# Mutating a nanobody against a transketolase-like protein from Francisella tularensis

A surface that mixes hydrocarbon with charge poses a double problem: a binder must cover the nonpolar side chains without stranding the charged ones away from water. The site on this target, a transketolase-like TK C-terminal-containing protein from Francisella tularensis, is such a surface, with leucines, isoleucines and valines lying among lysines and a glutamate. Every binding outcome here is computed from predicted structures, and nothing is measured.

The target sequence, possibly a single domain of the protein, is: DRGGYLVKDNPYAKLTIVATGSEVELAVKVANELEKKGIKLNVASIPCLEVFATQAHEYKKTVINDDIPAVFVEMSQPDMWYKYMQ

The starting nanobody, 125 residues long, is: EVQLVESGGGLVQPGGSLRLSCAASGVTGDTAVVGWFRQAPGKGREFVATHFKLRGYRRTNYADSVKGRFTISRDNAGNSVYLQMNSLRAEDTAVYYCLFELSIFGLDSDDYEYWGQGTQVTVSS

Co-folded model of the target and the binder:
Amino acid sequence: DRGGYLVKDNPYAKLTIVATGSEVELAVKVANELEKKGIKLNVASIPCLEVFATQAHEYKKTVINDDIPAVFVEMSQPDMWYKYMQ
Amino acid sequence: EVQLVESGGGLVQPGGSLRLSCAASGVTGDTAVVGWFRQAPGKGREFVATHFKLRGYRRTNYADSVKGRFTISRDNAGNSVYLQMNSLRAEDTAVYYCLFELSIFGLDSDDYEYWGQGTQVTVSS
Repeated sequence: DRGGYLVKDNPYAKLTIVATGSEVELAVKVANELEKKGIKLNVASIPCLEVFATQAHEYKKTVINDDIPAVFVEMSQPDMWYKYMQ
Repeated sequence: EVQLVESGGGLVQPGGSLRLSCAASGVTGDTAVVGWFRQAPGKGREFVATHFKLRGYRRTNYADSVKGRFTISRDNAGNSVYLQMNSLRAEDTAVYYCLFELSIFGLDSDDYEYWGQGTQVTVSS
């Protein structure tokens, strides 16, 4: 268990949507629909930020790429998320 | 209720220009996508140009077939979106539809995608 995973991988993505819990399915649906509108996205699920934060840097980069901004879709934002926001 | 009114279509010669406008009323939420699609007779509706916004991220996107010829813009003070179409070709002939799409993250409604009724663009000698 690594606390976070890449759920939808688009090699041309310009943005990663980060979702947790029930929002993951919606985020994937949204990403699929937005591709039809010229918008290419990754989707990541990070259900346990504490566990994810302890993972090796190389693994964390496969989930949240330093070169691609991330937007968090959730009802609240824990303080630890700010380092992934653009 | 959200209502979209397109205007600016018409008949134009190849190489000519048109500027489409779409005015939205009744918009009561964040818009995630504003843009233009088109549909030629016997074909499906295809993406032309979009503005995407989510939080602080913004990106303008164009279909390859229109890059360099079309420019999408938006009135920051209102809910209007425009499409400047230059160097028009016969294959640009279509009904052009504007799209306003609300951000569905945090929205209680299934009604997030709004389309205009379309404006005809005909490029012909």

Numbering runs sequentially along each chain and follows no antibody scheme. All mutations are in the binder, and each design is made from and compared with the running best, initially the starting nanobody.

## L54F, E101G, F105G and E113G

What L54F, E101G, F105G and E113G do to predicted binding is reduce it sharply. In the starting design, CDR2 residue Leu54 touches target Ile17 and Val71. In CDR3, Phe105 covers a nonpolar patch around target Val30, while Glu101 and Glu113 form salt bridges with target Lys37. Glycines can supply neither bulk nor charge, and no reliable pose emerges.

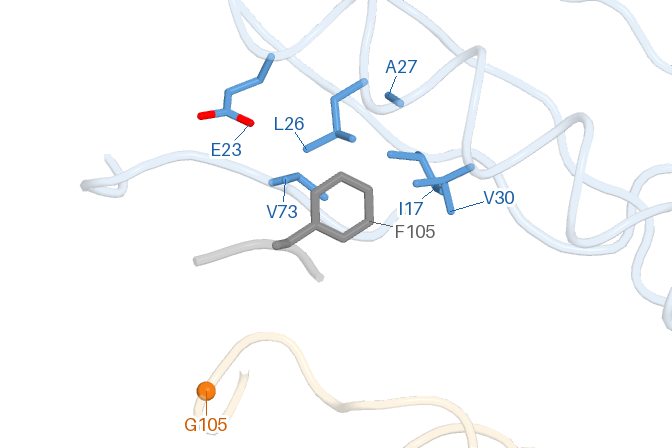
F105G is overlaid on the earlier pose near target Ile17, Leu26, Val30 and Val73, with the old side chain gray, the new residue orange and the target blue. Only one of the repeated predictions is pictured each time, with dashes for its possible hydrogen bonds; the text counts only contacts that most of the models share.

## T50G, R55M, L99P and E113P

The binder is altered by T50G, R55M, L99P and E113P, and its modelled grip loosens greatly. Thr50 in CDR2 hydrogen-bonds to the backbone of target Lys37, a residue that Leu99 and Glu113 also meet, while Arg55 rests on target Val71. Lost polar groups, or prolines distorting CDR3, could explain why no bound arrangement is convincing.

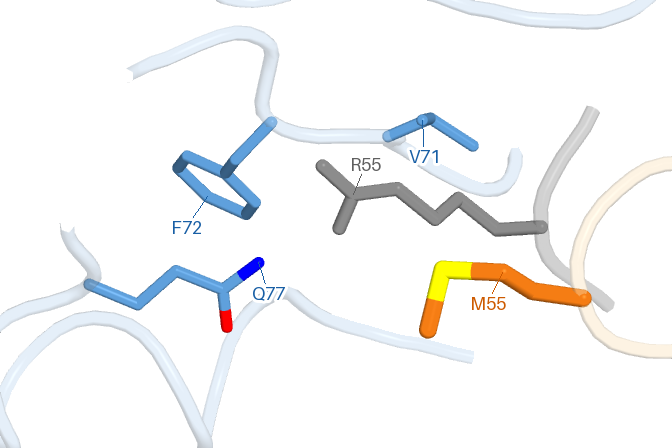
R55M is overlaid on the earlier pose beside target Val71 and Phe72.

## F105M and E113D

For the F105M and E113D variant, the predicted result is a large loss relative to the running best. Both mutations look conservative, yet the complex becomes uncertain. Methionine lacks the flat ring that spans the target's nonpolar patch, and the shorter aspartate may not reach target Lys37. Either could be responsible.

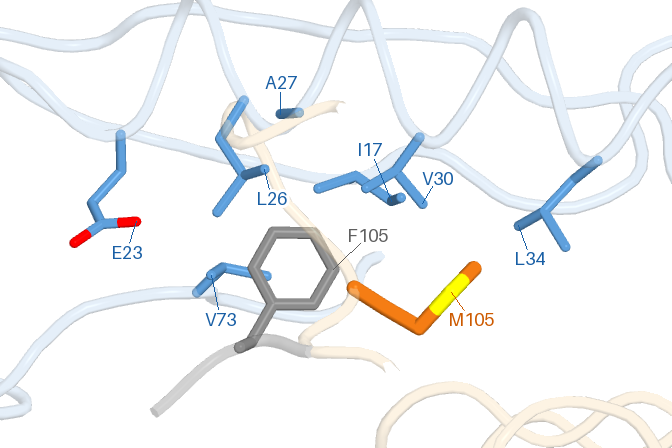
F105M is overlaid on the earlier pose among target Ile17, Leu26, Val30 and Val73.

## L54F, F105T, S109P and E113A

What L54F, F105T, S109P and E113A do to computed binding is weaken it severely, leaving no dependable pose. Ser109 has no stable target contact to lose, but the Phe105 ring and the Glu113 charge again disappear together, so their contributions cannot be separated.

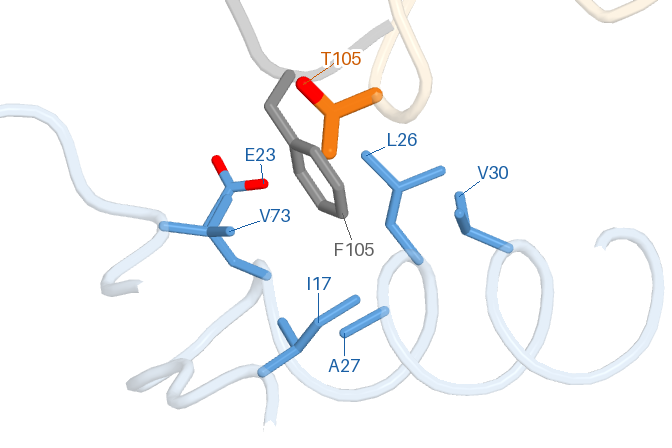
F105T is overlaid on the earlier pose near target Ile17, Leu26 and Val30.

## T50V, L54N, R59H and I104T

With T50V, L54N, R59H and I104T, the predicted grip is much looser, and the binder's placement is unresolved. Valine removes the Thr50 hydroxyl, while asparagine and threonine put polar groups where hydrocarbon meets target Ile17, Val71 and Val30. These costs may outweigh any relief from removing the Arg59 charge beside target Lys14.

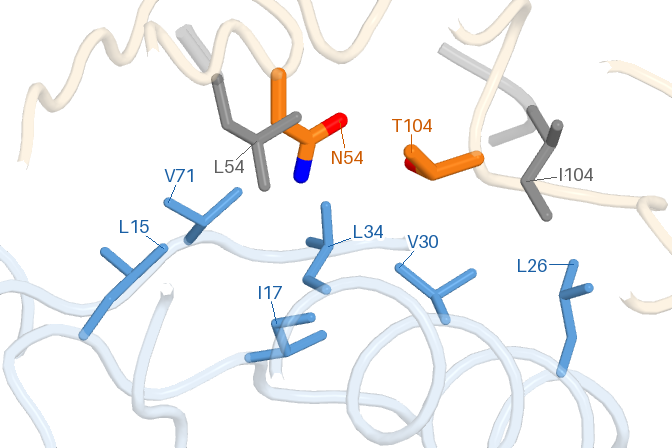
L54N and I104T are shown with target Ile17, Val30 and Val71.

## F52L, L54F, R59I and L107I

Binding is modelled for the F52L, L54F, R59I and L107I variant, and the result is a gain. Leu52 keeps target Ile39 but gives up Leu15 and Leu34. Phe54 exchanges target Ile17 for Leu15 and Val73, retaining Val71. Ile59 lies against target Lys14 and Leu15 without arginine's like charge, and the binder's Thr60 backbone gains a hydrogen bond to that lysine. In CDR3, Ile107 reaches target Lys29, Val30 and Glu33, where leucine has no lasting contact.

Less repulsion and added packing are plausible causes, though no mutation is isolated. All four are carried forward in the new running best.

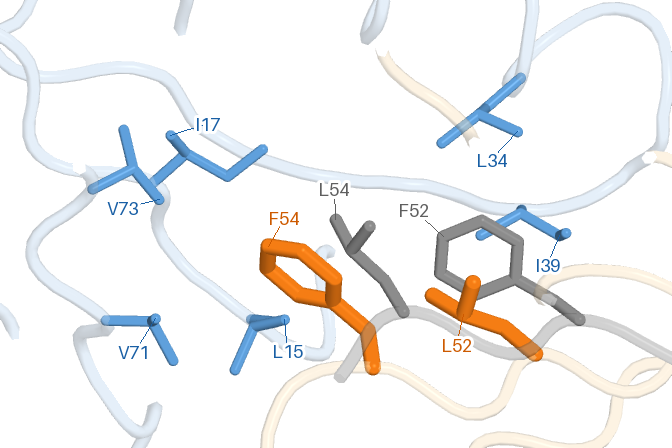
L54F and F52L are shown with target Leu15, Ile39, Val71 and Val73.

## T50D and Y112F

What T50D and Y112F do to predicted binding is cut it drastically, with no credible pose remaining. In the running best, Thr50 and CDR3 residue Tyr112 both hydrogen-bond to target Lys37. Phenylalanine lacks the hydroxyl, and aspartate, although opposite in charge to lysine, would be a poor donor to its backbone.

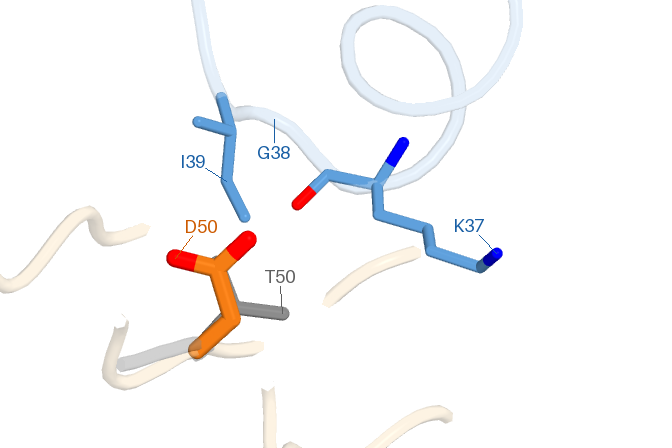
T50D is overlaid on the earlier pose beside target Lys37, Gly38 and Ile39.

## Y57L, I59D, E101F and I104Y

The binder receives Y57L, I59D, E101F and I104Y, and its expected hold slackens greatly. No trustworthy pose is available, but several causes are possible. Phe101 cannot pair with target Lys37, Asp59 brings charge near target Leu15, and Tyr104 may crowd target Val30 and Leu34.

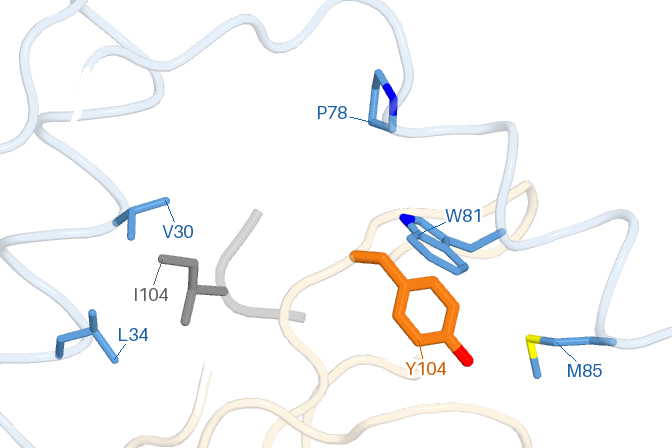
I104Y is overlaid on the earlier pose near target Val30 and Leu34.

## T50S and I59Q

For T50S and I59Q, the computed result is approximate parity with the running best, which stays unchanged. Ser50 loses threonine's packing but preserves the hydrogen bond to the backbone of target Lys37, suggesting that the hydroxyl matters more than the methyl. Gln59 still touches target Lys14, though its Leu15 contact and the binder's Thr60 hydrogen bond disappear.

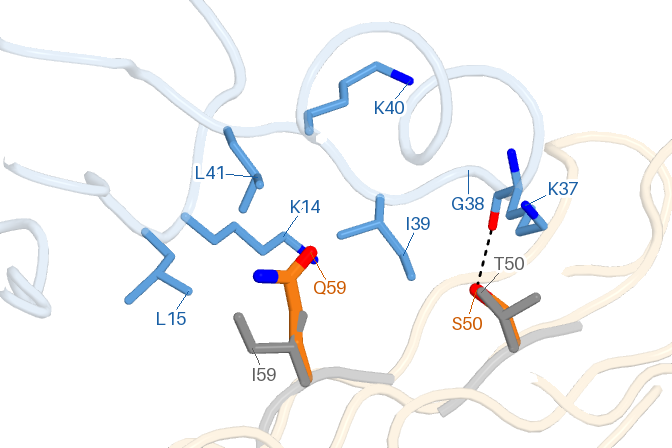
T50S and I59Q are shown with target Lys14, Leu15, Lys37 and Ile39.

## F54V, I104A, I107D and E113Y

What F54V, I104A, I107D and E113Y do to modelled binding is lower it steeply, and the docking becomes unreliable. Valine and alanine offer less surface to the target's strands and helix. Asp107 may be repelled by target Glu33, and Tyr113 cannot maintain the salt bridge to target Lys37.

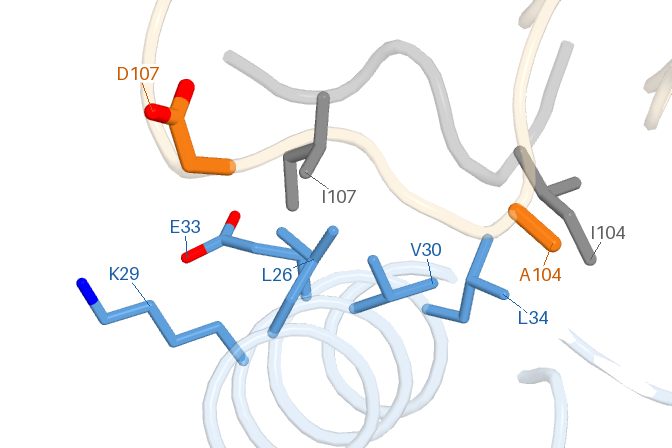
I107D and I104A are shown with target Lys29, Val30, Glu33 and Leu34.

## Y57I and E101Q

The binder is altered by Y57I and E101Q, and its predicted grip tightens. In CDR2, Ile57 keeps target Leu15 and Pro69 but releases Val71. Gln101 replaces a salt bridge to target Lys37 with a hydrogen bond, while Glu113 still supplies a countercharge. Elsewhere, Phe105 gains target Ile17 and Val71, Ile104 loses target Val30, and Thr50 loses target Ile39.

The smaller residue at 57 may let CDR3 settle against the strands, or a neutral amide may be cheaper to bury than a carboxylate. Both mutations join the running best.

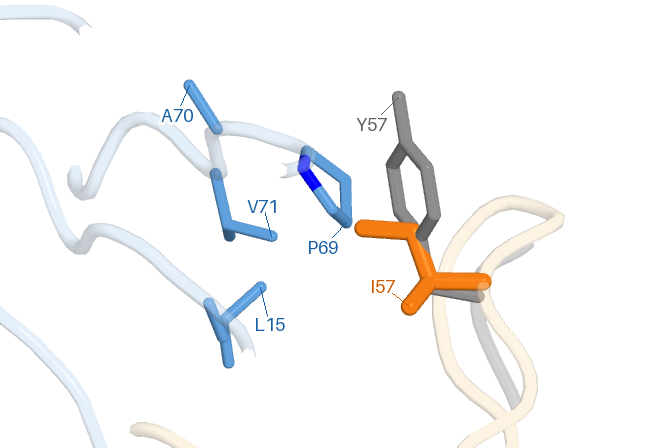
Y57I is shown with target Leu15, Pro69 and Val71.

## V33I, L52F, I59R and G106S

For V33I, L52F, I59R and G106S, the prediction is a large loss. Ile33 in CDR1 adds target Leu34 and Lys37, Phe52 regains target Leu15, and Ser106 grazes target Tyr84. However, Arg59 returns positive charge beside target Lys14, whose hydrogen bonds to binder Thr60 and Asn61 vanish, and Phe105 leaves target Val71. The extra packing apparently cannot compensate.

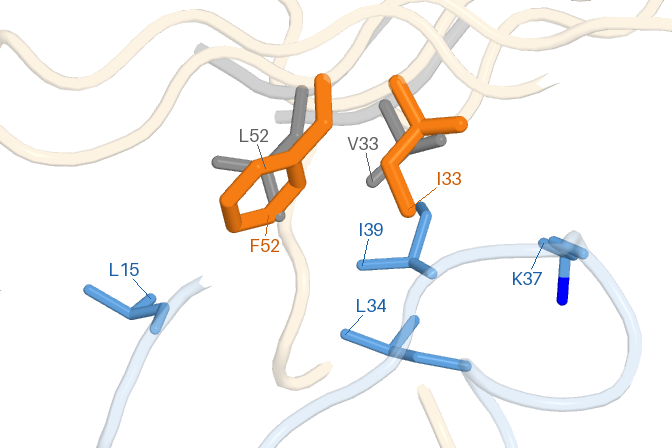
V33I and L52F are shown with target Leu15, Leu34, Lys37 and Ile39.

## T50Y and I107L

What T50Y and I107L do to expected binding is diminish it greatly, leaving the pose undetermined. Tyrosine holds its hydroxyl much farther out than threonine, probably too far for the bond to the backbone of target Lys37. Leu107 may also give up isoleucine's contacts with the target helix.

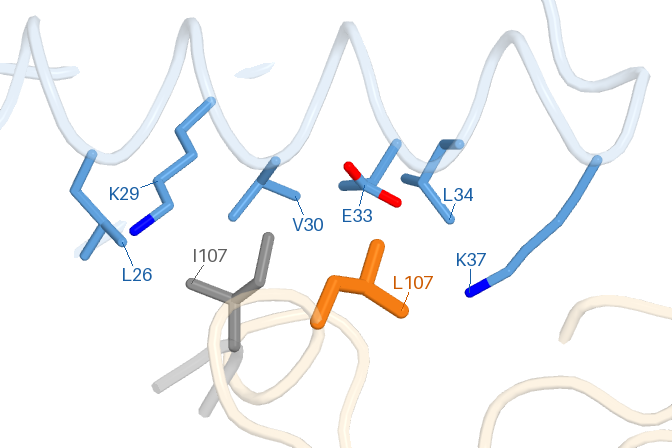
I107L is overlaid on the earlier pose near target Lys29, Val30 and Glu33.

## L52T and L99F

With L52T and L99F, the modelled grip is loosened. Thr52 only brushes target Ile39, while Phe99, like leucine, lies against target Lys37. The binder's Asn61 loses its hydrogen bond to target Lys14 and its contact with Ile39. Thinner coverage of that isoleucine is a plausible cause, though the larger ring may contribute.

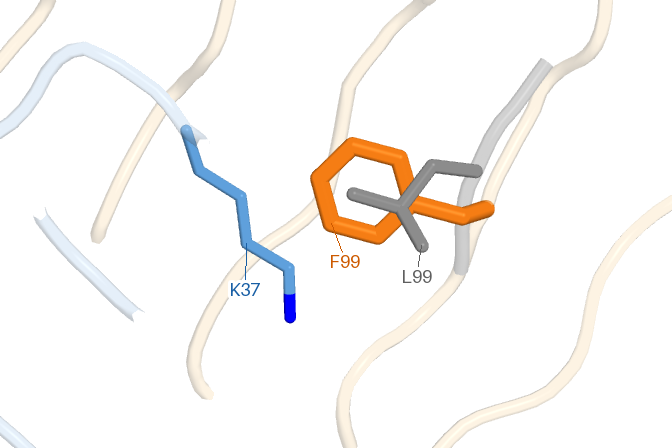
L99F is shown beside target Lys37.

## Q101G, I104L, F105M and I107L

The Q101G, I104L, F105M and I107L variant shows a large predicted loss, with no well-defined complex. Glycine removes a hydrogen bond to target Lys37. The other mutations preserve nonpolar character but change the shapes presented to the target's helix and strands, suggesting that hydrophobicity alone may be insufficient.

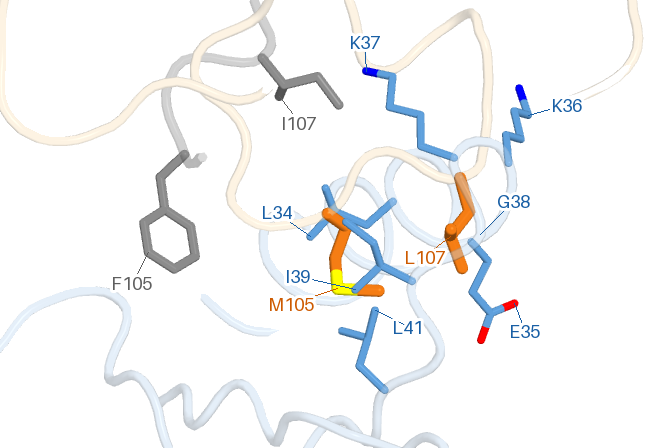
F105M and I107L are overlaid on the earlier pose, with target Leu34, Lys37 and Ile39 drawn.

## D110E and Y112F

What D110E and Y112F do to predicted binding is essentially nothing, and neither is retained. Position 110 stays free of persistent target contacts. Tyr112 now only skims target Lys37, and phenylalanine instead meets target Glu33, which binder Glu113 also approaches with like charge. This tolerance points toward T50D in the earlier pairing with Y112F, although the backgrounds differ.

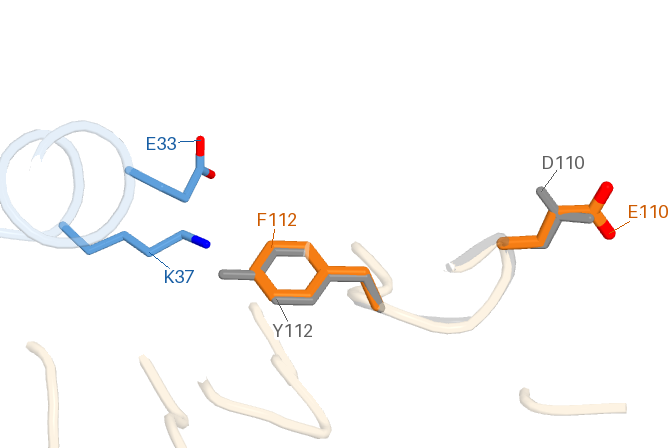
Y112F and D110E are shown with target Glu33 and Lys37.

## T50I, I59F, D108Q and Y112W

The binder takes on T50I, I59F, D108Q and Y112W, and its computed hold weakens drastically. Ile50 lacks the hydroxyl, and Gln108 forfeits a CDR3 salt bridge to target Lys29. Without a secure pose, the effect of the larger rings is unknown.

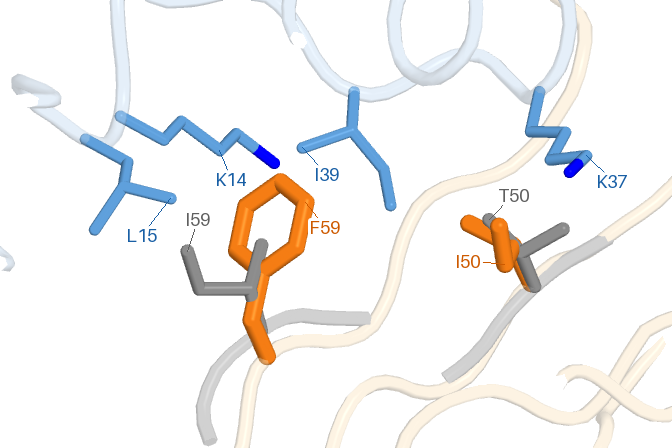
I59F and T50I are overlaid on the earlier pose near target Lys14 and Lys37.

## T50L, I59F, L99Y and I107K

For T50L, I59F, L99Y and I107K, the modelled result is a severe loss, and the binder finds no clear placement. Leucine cannot make the Thr50 side-chain hydrogen bond, Tyr99 may crowd target Lys37, and Lys107 brings like charge toward target Lys29.

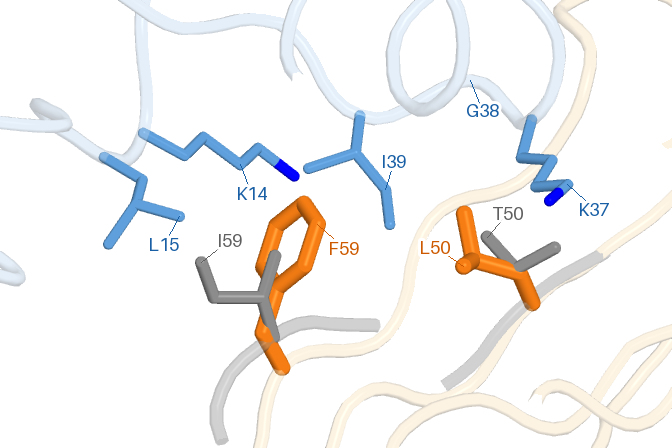
I59F and T50L are overlaid on the earlier pose near target Lys14, Lys37 and Ile39.

## L52E and Y112W

What L52E and Y112W do to predicted binding is reduce it greatly, again without a reliable pose. Glutamate would press a charge against nonpolar target Ile39, a likely penalty, although the bulk of tryptophan near target Lys37 cannot be excluded.

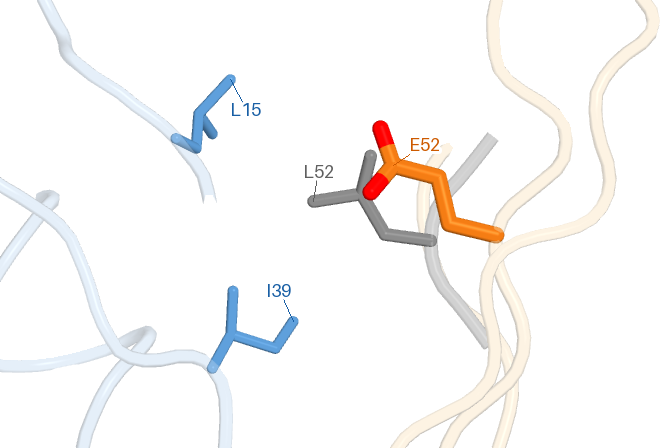
L52E is overlaid on the earlier pose beside target Leu15 and Ile39.

## What the target asks of a binder

The best design carries F52L, L54F, Y57I, R59I, E101Q and L107I. It is predicted to bind far better than the starting nanobody, with moderate confidence in the interface.

Its sequence is: EVQLVESGGGLVQPGGSLRLSCAASGVTGDTAVVGWFRQAPGKGREFVATHLKFRGIRITNYADSVKGRFTISRDNAGNSVYLQMNSLRAEDTAVYYCLFQLSIFGIDSDDYEYWGQGTQVTVSS

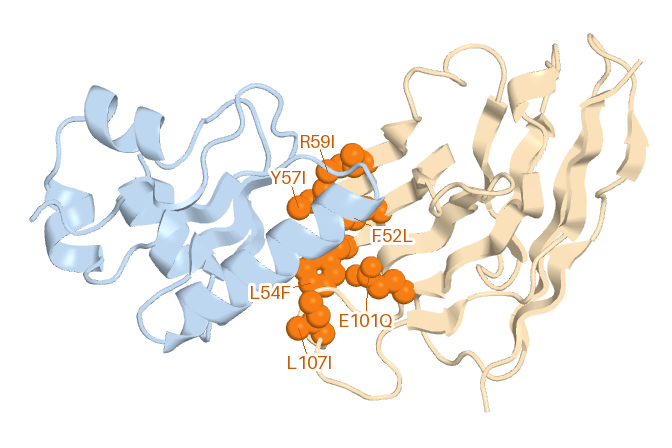
The final complex has the target in pale blue, the binder in pale orange and the side chains that differ from the start as orange spheres.

Because mutations always come in groups, the preferences of single positions are inferences. Around target Lys37, the predictions favor a small hydroxyl-bearing residue at binder position 50, glutamine at 101 and glutamate at 113, with Phe37, Phe47 and Leu99 packing alongside. Near target Lys14, they favor an uncharged residue at 59, isoleucine or glutamine, and the best design has hydrogen bonds from Thr60 and Asn61.

The nonpolar surface appears to want closely fitted side chains. Binder Leu52 covers target Ile39, Phe54 and Ile57 meet the strands, Phe105 bridges strands and helix, and Ile104 and Ile107 lie along the helix, with Asp108 pairing with target Lys29. Positions 110 and 112 tolerate conservative changes.

The predictions disfavor designs that put anything tried other than threonine or serine at 50, replace Phe105 or Glu113, restore arginine at 59, or introduce charge at 52 or 107.